The target is a rhodanese-like domain-containing protein from Flavobacteriales.

Target sequence: MKQITPQELKAKIDNKEDFELIDVREIYEYEDYNINGKHIPLGEVMNNLDKIDTSKPVIFCCNSGKKSRAITIAVTKKLNSDNIYSLVGGVTNYYTEIEA

Starting binder, a minibinder of 86 residues: DEEENLSEEELNRRLMRALERLFSDDEDGDYELVDRFLRIVRNQGLGFYIEIFADIIKEFDDEVFERLRKNLHDDVVEELRRRLAQ

Everything said here about structure and binding is a computational inference; none of it has been observed in an experiment.

The first mutant carries three changes to the starting binder, which serves as the template: F23Q, I52Y and F60L. In the template, the binder's Phe23, on helix 1, lies against the target's Ala70. Ile52, on helix 3, rests on Ala74 and Lys77 of the target, and Phe60, in the loop after that helix, covers Lys66 and Arg69. As a result of F23Q, I52Y and F60L together, predicted affinity decreases sharply, and the template is kept. The model finds no placement of this mutant it can trust, so there are no new contacts to read. Two aromatic side chains are lost and a bulkier one arrives at 52; any of these could be at fault.

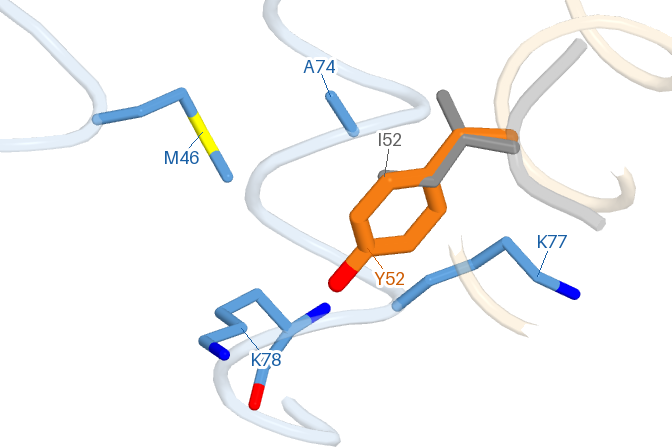
Close-up of I52Y, with the old side chain gray, the new one orange and the target's Met46, Ala74, Lys77 and Lys78 blue. The close-ups each come from a single predicted structure, whose polar contacts are dashed; a bond that most other predictions lack is treated as absent in the text.

The next mutant combines E9Y, F23R and I56L. Glu9, on helix 1, hydrogen-bonds through its backbone to the target's Asn47 and also leans on that residue. Phe23 sits on Ala70, and Ile56, on helix 3, fills in against Ala70 and Ile73. Note: E9Y, F23R and I56L are expected to weaken the complex with the target, so the template does not change. Tyr9 and Leu56 keep the contacts of the residues they replace. Arg23 leaves Ala70 for the target's Lys66, and the binder's Arg13 loses its salt bridge with Glu44. A likely contributor is the positive charge that Arg23 brings up to a lysine, though the trio is not separated.

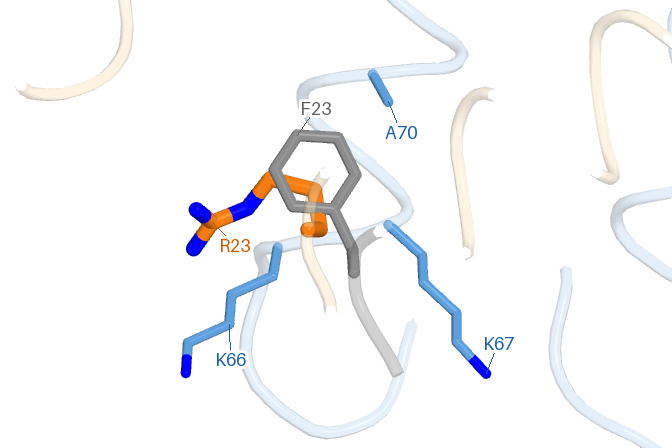
Close-up of F23R, with the old side chain gray, the new one orange and the target's Lys66, Lys67 and Ala70 blue.

Now E9Q, I56N and E59D go in together. Glu9 and Ile56 have the contacts just described. Glu59, near the end of helix 3, forms a salt bridge with the target's Arg69 and touches Met1 and Ile73. In comparison to the template, the binder carrying E9Q, I56N and E59D shows about the same predicted affinity for the target, and the changes are not carried forward. Gln9 holds on to Asn47, and Asn56 still reaches Ala70 and Ile73. Asp59 keeps the salt bridge, adds a backbone hydrogen bond to Arg69 and gives up Met1. The acid at 59 is preserved, which may help explain the small effect.

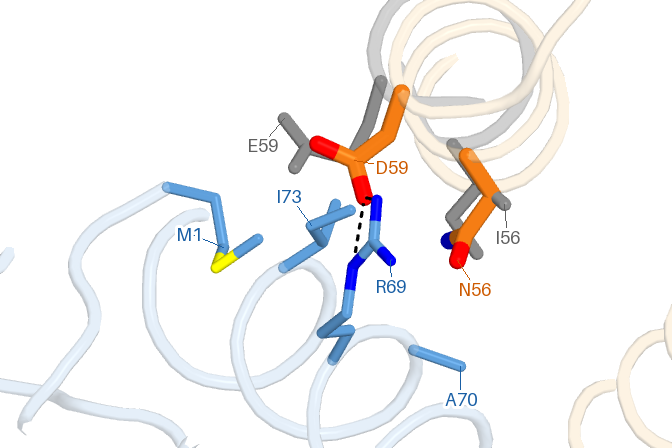
Close-up of E59D and I56N, with the old side chains gray, the new ones orange and the target's Met1, Arg69, Ala70 and Ile73 blue.

This mutant has E8Q, I52Y and E59Y. Glu8, near the start of helix 1, makes a salt bridge with the target's Lys78. Ile52 rests on Ala74 and Lys77, and Glu59 pairs with Arg69. Variant E8Q, I52Y, E59Y is annotated, by prediction, as strongly affinity-lowering, and the template stands. Gln8 has only marginal contact with Asn47 and Lys78. Tyr52 moves off Ala74 to lie on Lys77 and Lys78, while Tyr59 keeps Ile73 alone. Two salt bridges to basic target residues vanish at once, a plausible cause, but the larger side chain at 52 may matter as well.

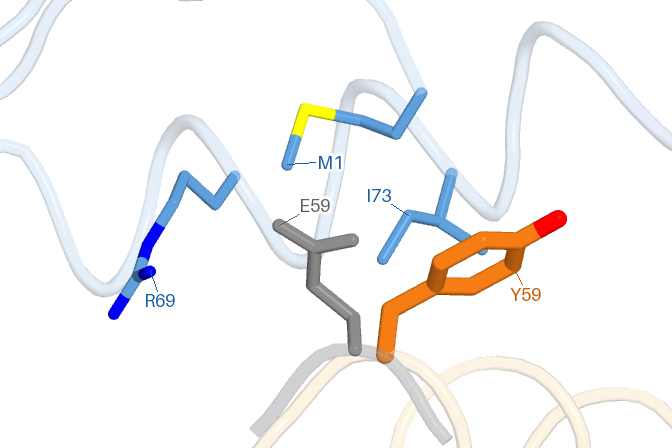
Close-up of E59Y, with the old side chain gray, the new one orange and the target's Met1, Arg69 and Ile73 blue.

Here the changes are I52E, D55M and E59H, all on helix 3. Ile52 covers Ala74 and Lys77, Asp55 forms a salt bridge with Lys77, and Glu59 forms one with Arg69. Relative to the template, I52E, D55M and E59H make the binder a roughly equivalent predicted binder of the target, so the template remains in use. Glu52 hardly meets Lys77. Met55 lies on Ile73 and Lys77, and His59 touches Ile73 with a backbone hydrogen bond to Arg69. Elsewhere, Glu8 loses its salt bridge with Lys78, while Phe60 gains Ala70. Losses and gains seem to offset each other, and the contacts do not show which change does what.

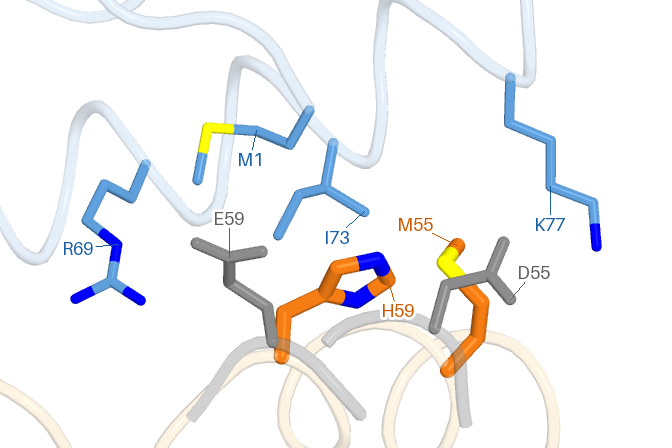
Close-up of E59H and D55M, with the old side chains gray, the new ones orange and the target's Met1, Arg69, Ile73 and Lys77 blue.

L15F, I52T and E59D come next. Leu15, on helix 1, only grazes the target's Met46; Ile52 and Glu59 are as before. As a result of L15F, I52T and E59D, predicted affinity increases, and all three changes enter the template. Phe15 now lies against Ala74. The smaller Thr52 keeps both Ala74 and Lys77, and Asp59 keeps its salt bridge with Arg69 while adding a backbone hydrogen bond to it. Phe48 also picks up Met46, whereas Glu51 loses its salt bridge with Lys77. The larger, aromatic side chain at 15 probably buries more nonpolar surface, though the gain belongs to the set.

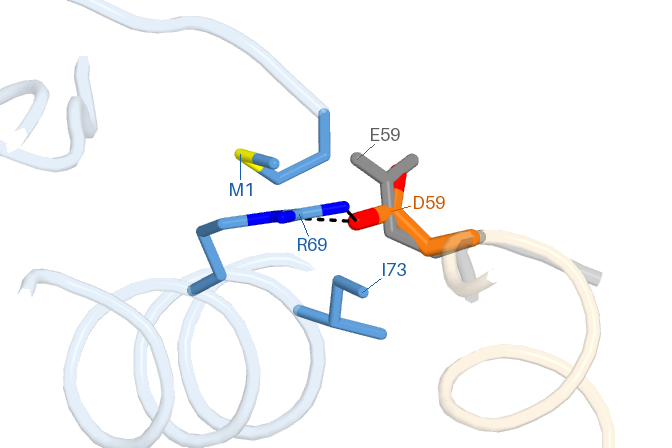
Close-up of E59D, with the old side chain gray, the new one orange and the target's Met1, Arg69 and Ile73 blue.

A single change follows, F15H, at the residue that now rests on Ala74. Note: F15H is expected to weaken the complex with the target severely, and Phe15 stays in the template. The model no longer offers a dependable pose, so His15 has no contacts to report. Since nothing else differs, the loss traces to this position. Histidine is more polar than phenylalanine, which probably suits a place beside an alanine less well.

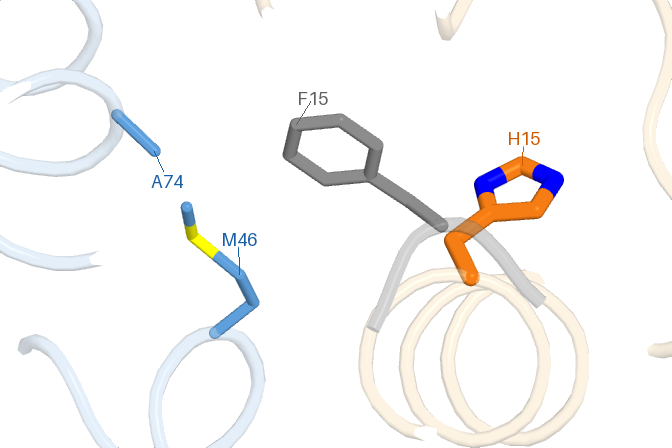
Close-up of F15H, with the old side chain gray, the new one orange and the target's Met46 and Ala74 blue.

Another single change, E51S, falls on helix 3, where Glu51 now makes only slight contact with Lys77. In comparison to the template, the binder carrying E51S shows no clear change in predicted affinity for the target, and it is not adopted. Ser51 gains a hydrogen bond to Lys77, while Glu20 loses its contact with Leu42. One polar contact gained for one contact lost is consistent with a level result.

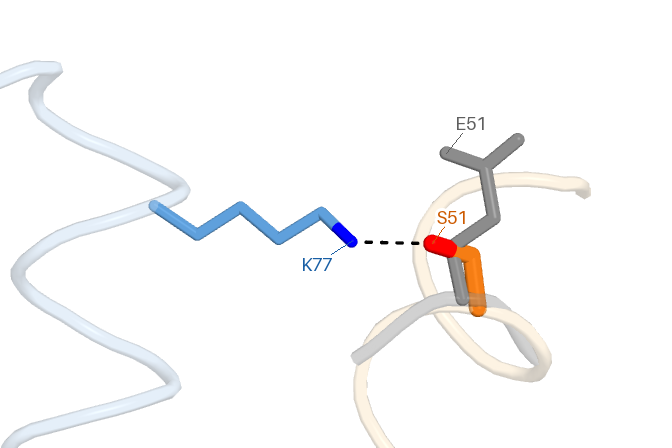
Close-up of E51S, with the old side chain gray, the new one orange and the target's Lys77 blue.

The following mutant has E9A, E20A and L80I. Glu9 holds Asn47 as described. Glu20, on helix 1, touches the target's Leu42 but sits near the target's Glu26, a like charge. Leu80, on helix 5, has no lasting contact with the target. Variant E9A, E20A, L80I is annotated as roughly affinity-preserving in the prediction, and the template is retained. Ala9 keeps the backbone hydrogen bond to Asn47 but loses the side-chain contact. Ala20 has little contact with Leu42 or Lys67, Ile80 has none, and Arg13 drops its salt bridge with Glu44. Relief of the repulsion near Glu26 may be balanced by these losses.

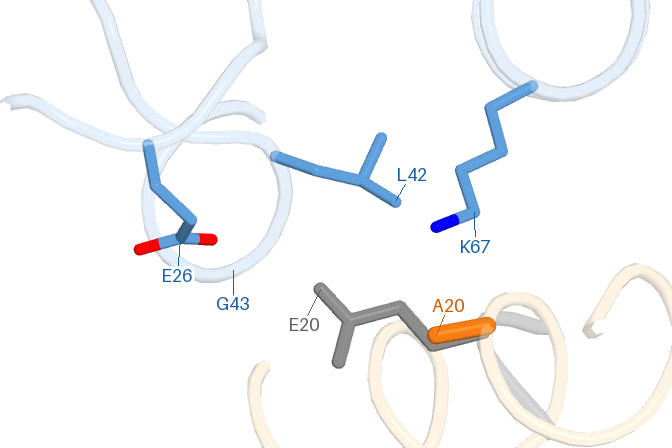
Close-up of E20A, with the old side chain gray, the new one orange and the target's Glu26, Leu42, Gly43 and Lys67 blue.

F15H returns, now paired with I56Q. Phe15 lies on Ala74, and Ile56 on Ala70 and Ile73. Relative to the template, F15H and I56Q make the binder a far poorer predicted binder of the target, and neither is kept. Again no pose is reliable enough to give contacts. F15H alone is enough to account for a loss of this size, so the pair says little about Gln56.

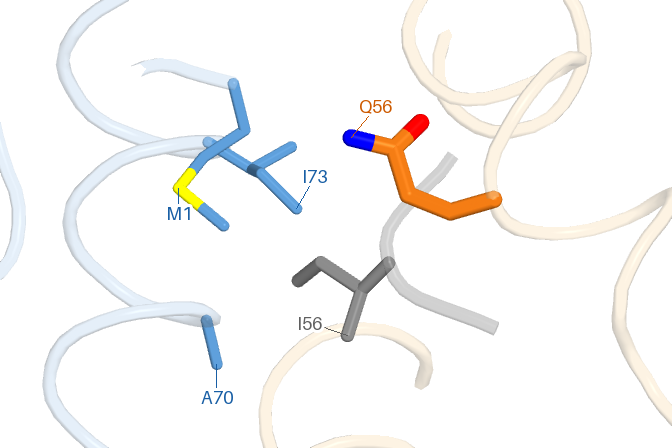
Close-up of I56Q, laid onto the earlier design's pose, with the old side chain gray, the new one orange and the target's Met1, Ala70 and Ile73 blue.

E4A and I50M are tried together. Glu4 is in the loop before helix 1 and Ile50 is on helix 3; neither has a steady contact with the target. As a result of E4A and I50M, predicted affinity increases, and both changes join the template. Ala4 and Met50 do not touch the target either. The contacts therefore leave the gain unexplained, and it cannot be divided between the two.

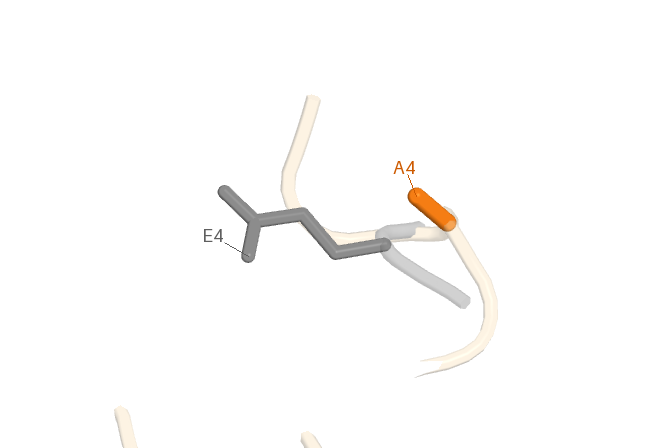
Close-up of E4A, with the old side chain gray and the new one orange; no target residue is close enough to be drawn.

Helix 1 takes both changes in the next mutant, E20D and F23Y. Glu20 touches Leu42 with Glu26 of the target close by, and Phe23 rests on Ala70. Note: E20D and F23Y are expected to weaken the complex with the target, so the template keeps Glu20 and Phe23. Asp20 still touches Leu42 and forms a salt bridge with Lys67, while Tyr23 lies on Lys67 and Ala70. The contacts look no poorer, so they do not explain the loss; the added polar group on Tyr23 is one possible cause.

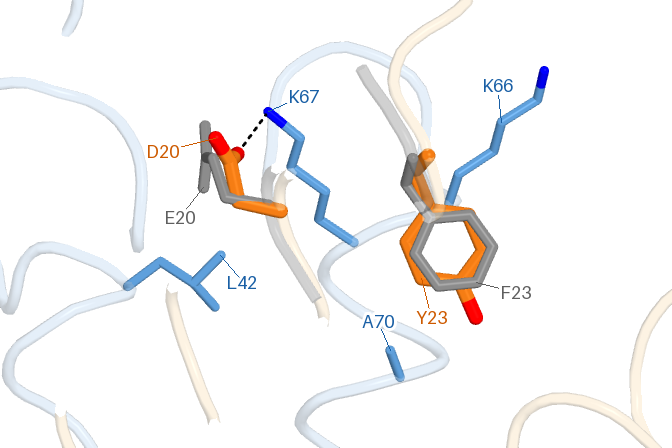
Close-up of E20D and F23Y, with the old side chains gray, the new ones orange and the target's Leu42, Lys66, Lys67 and Ala70 blue.

E20A is now made alone, at the same Glu20 beside Leu42 and Glu26. In comparison to the template, the binder carrying E20A shows a gain in predicted affinity for the target, and Ala20 is carried forward. Ala20 makes only faint contact with Leu42 and Lys67, so the gain does not come from new contacts. Removing a negative charge close to the target's Glu26 is the likelier reason.

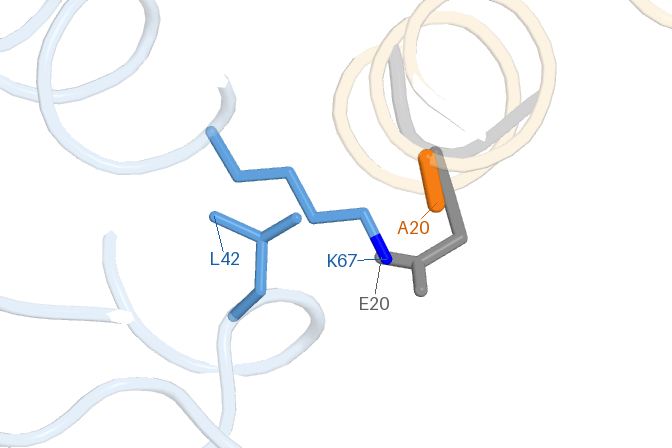
Close-up of E20A, with the old side chain gray, the new one orange and the target's Leu42 and Lys67 blue.

F48W swaps one aromatic residue for another at the helix 3 position where Phe48 covers Met46, Lys77 and Lys78. Variant F48W is annotated as about affinity-preserving by the model, and Phe48 stays. Trp48 covers the same three residues. Glu51 regains a salt bridge with Lys77, and Phe23 loses Lys67. The shared aromatic character probably explains why so little changes.

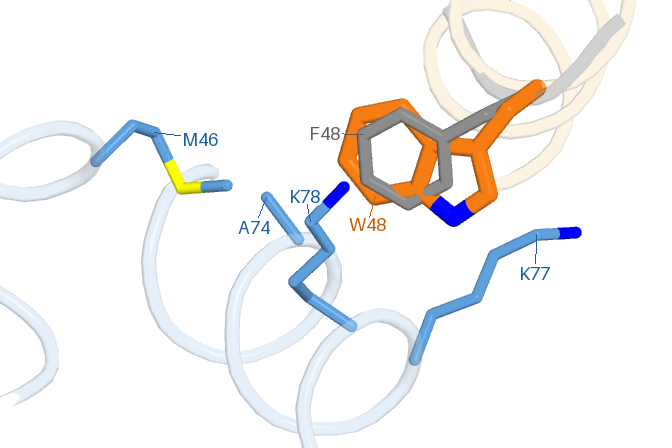
Close-up of F48W, with the old side chain gray, the new one orange and the target's Met46, Ala74, Lys77 and Lys78 blue.

F23M, F48Y and E51Y are combined next. Phe23 now spans Lys66, Lys67 and Ala70; Phe48 is as above, and Glu51 just reaches Lys77. Relative to the template, F23M, F48Y and E51Y make the binder a poorer predicted binder of the target, and none is kept. Met23 retains Lys67 and Ala70 and gains a backbone hydrogen bond to Lys66. Tyr48 keeps its three neighbors, and its side chain hydrogen-bonds to the backbone of Ala74. Tyr51 adds little, and the binder's Asp25 gains a salt bridge with Lys66. Loss of the aromatic ring at 23 may outweigh these gains, but the three changes are not separated.

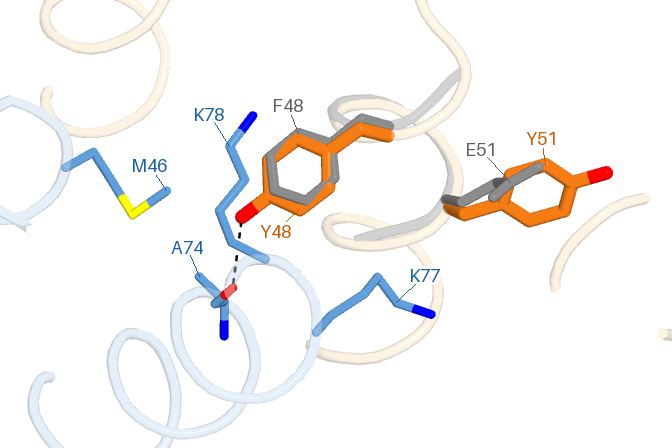
Close-up of F48Y and E51Y, with the old side chains gray, the new ones orange and the target's Met46, Ala74, Lys77 and Lys78 blue.

L19V, F48L and E51Q make up this mutant. Leu19, on helix 1, skims Ala70; Phe48 and Glu51 are unchanged in the template. As a result of L19V, F48L and E51Q, predicted affinity decreases, and the template is left alone. Val19 still only skims Ala70, and Gln51 settles on Lys77. Leu48 keeps Lys77 but loses Met46 and Lys78, probably because it is smaller than phenylalanine and not aromatic. That is the clearest loss among the contacts, though not proof that F48L is responsible.

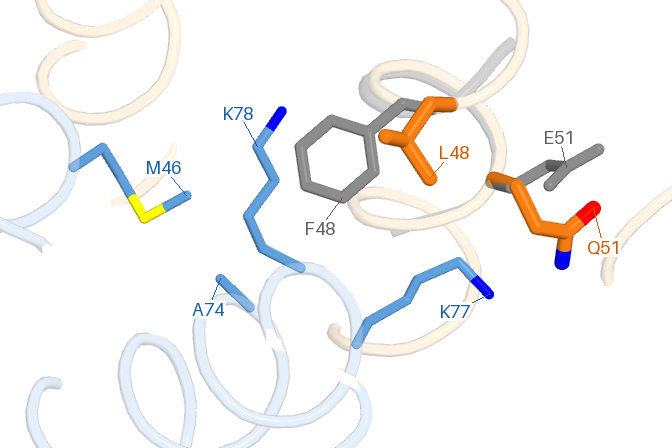
Close-up of F48L and E51Q, with the old side chains gray, the new ones orange and the target's Met46, Ala74, Lys77 and Lys78 blue.

The overall best is the template as it stands after E20A, carrying E4A, L15F, E20A, I50M, I52T and E59D. Its predicted affinity is far better than that of the starting binder, and its modelled interface is confident.

Final binder: DEEANLSEEELNRRFMRALARLFSDDEDGDYELVDRFLRIVRNQGLGFYMETFADIIKDFDDEVFERLRKNLHDDVVEELRRRLAQ

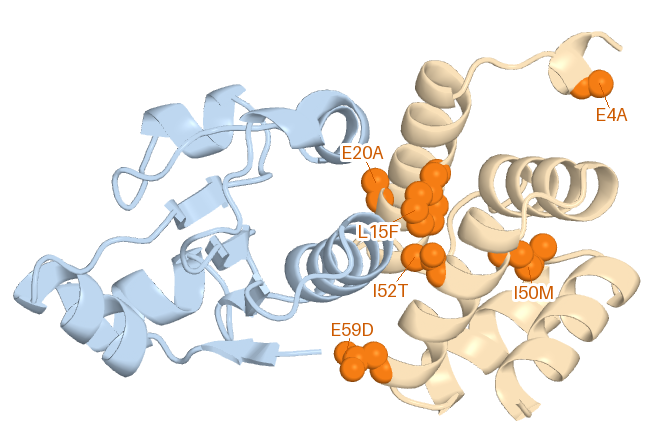
The whole final complex, with the target pale blue, the binder pale orange and the side chains that differ from the start shown as orange spheres.

Taken together, the predictions favor a binder that lays two helices over this target, with nonpolar side chains in the middle and acids placed to meet its basic residues. Position 15 gives the firmest lesson: it wants phenylalanine against Ala74, and histidine there is costly even as a lone change. Position 48 wants a large aromatic over Met46, Lys77 and Lys78; tryptophan serves about as well as phenylalanine, while tyrosine and leucine appear only in weaker combinations. Phenylalanine is also the safest choice at 23, since every mutant that replaces it is predicted to be worse, though always with other changes present.

At 52, a small threonine fits beside Ala74 and Lys77, and tyrosine is best avoided, as both mutants carrying it fall far behind. At 59, aspartate keeps the salt bridge with Arg69 and appears in the improved set; tyrosine loses that bridge and is suspect. Glu8, Arg13 and Asp55 supply matching charges for Lys78, Glu44 and Lys77, but a mutant without the Glu8 and Asp55 bridges holds level, so no single bridge is shown to be essential. Asn12 and Met16, never changed here, complete the helix 1 contacts around Met46 and Asn47.

Position 20 should carry no negative charge, because Glu26 of the target is near; alanine is favored there on its own evidence. Position 9 holds Asn47 through its backbone, so its side chain seems to have some freedom. Position 51 tolerates serine. The gain from E4A and I50M is a reminder that residues away from the interface can matter to the prediction for reasons the contacts do not reveal.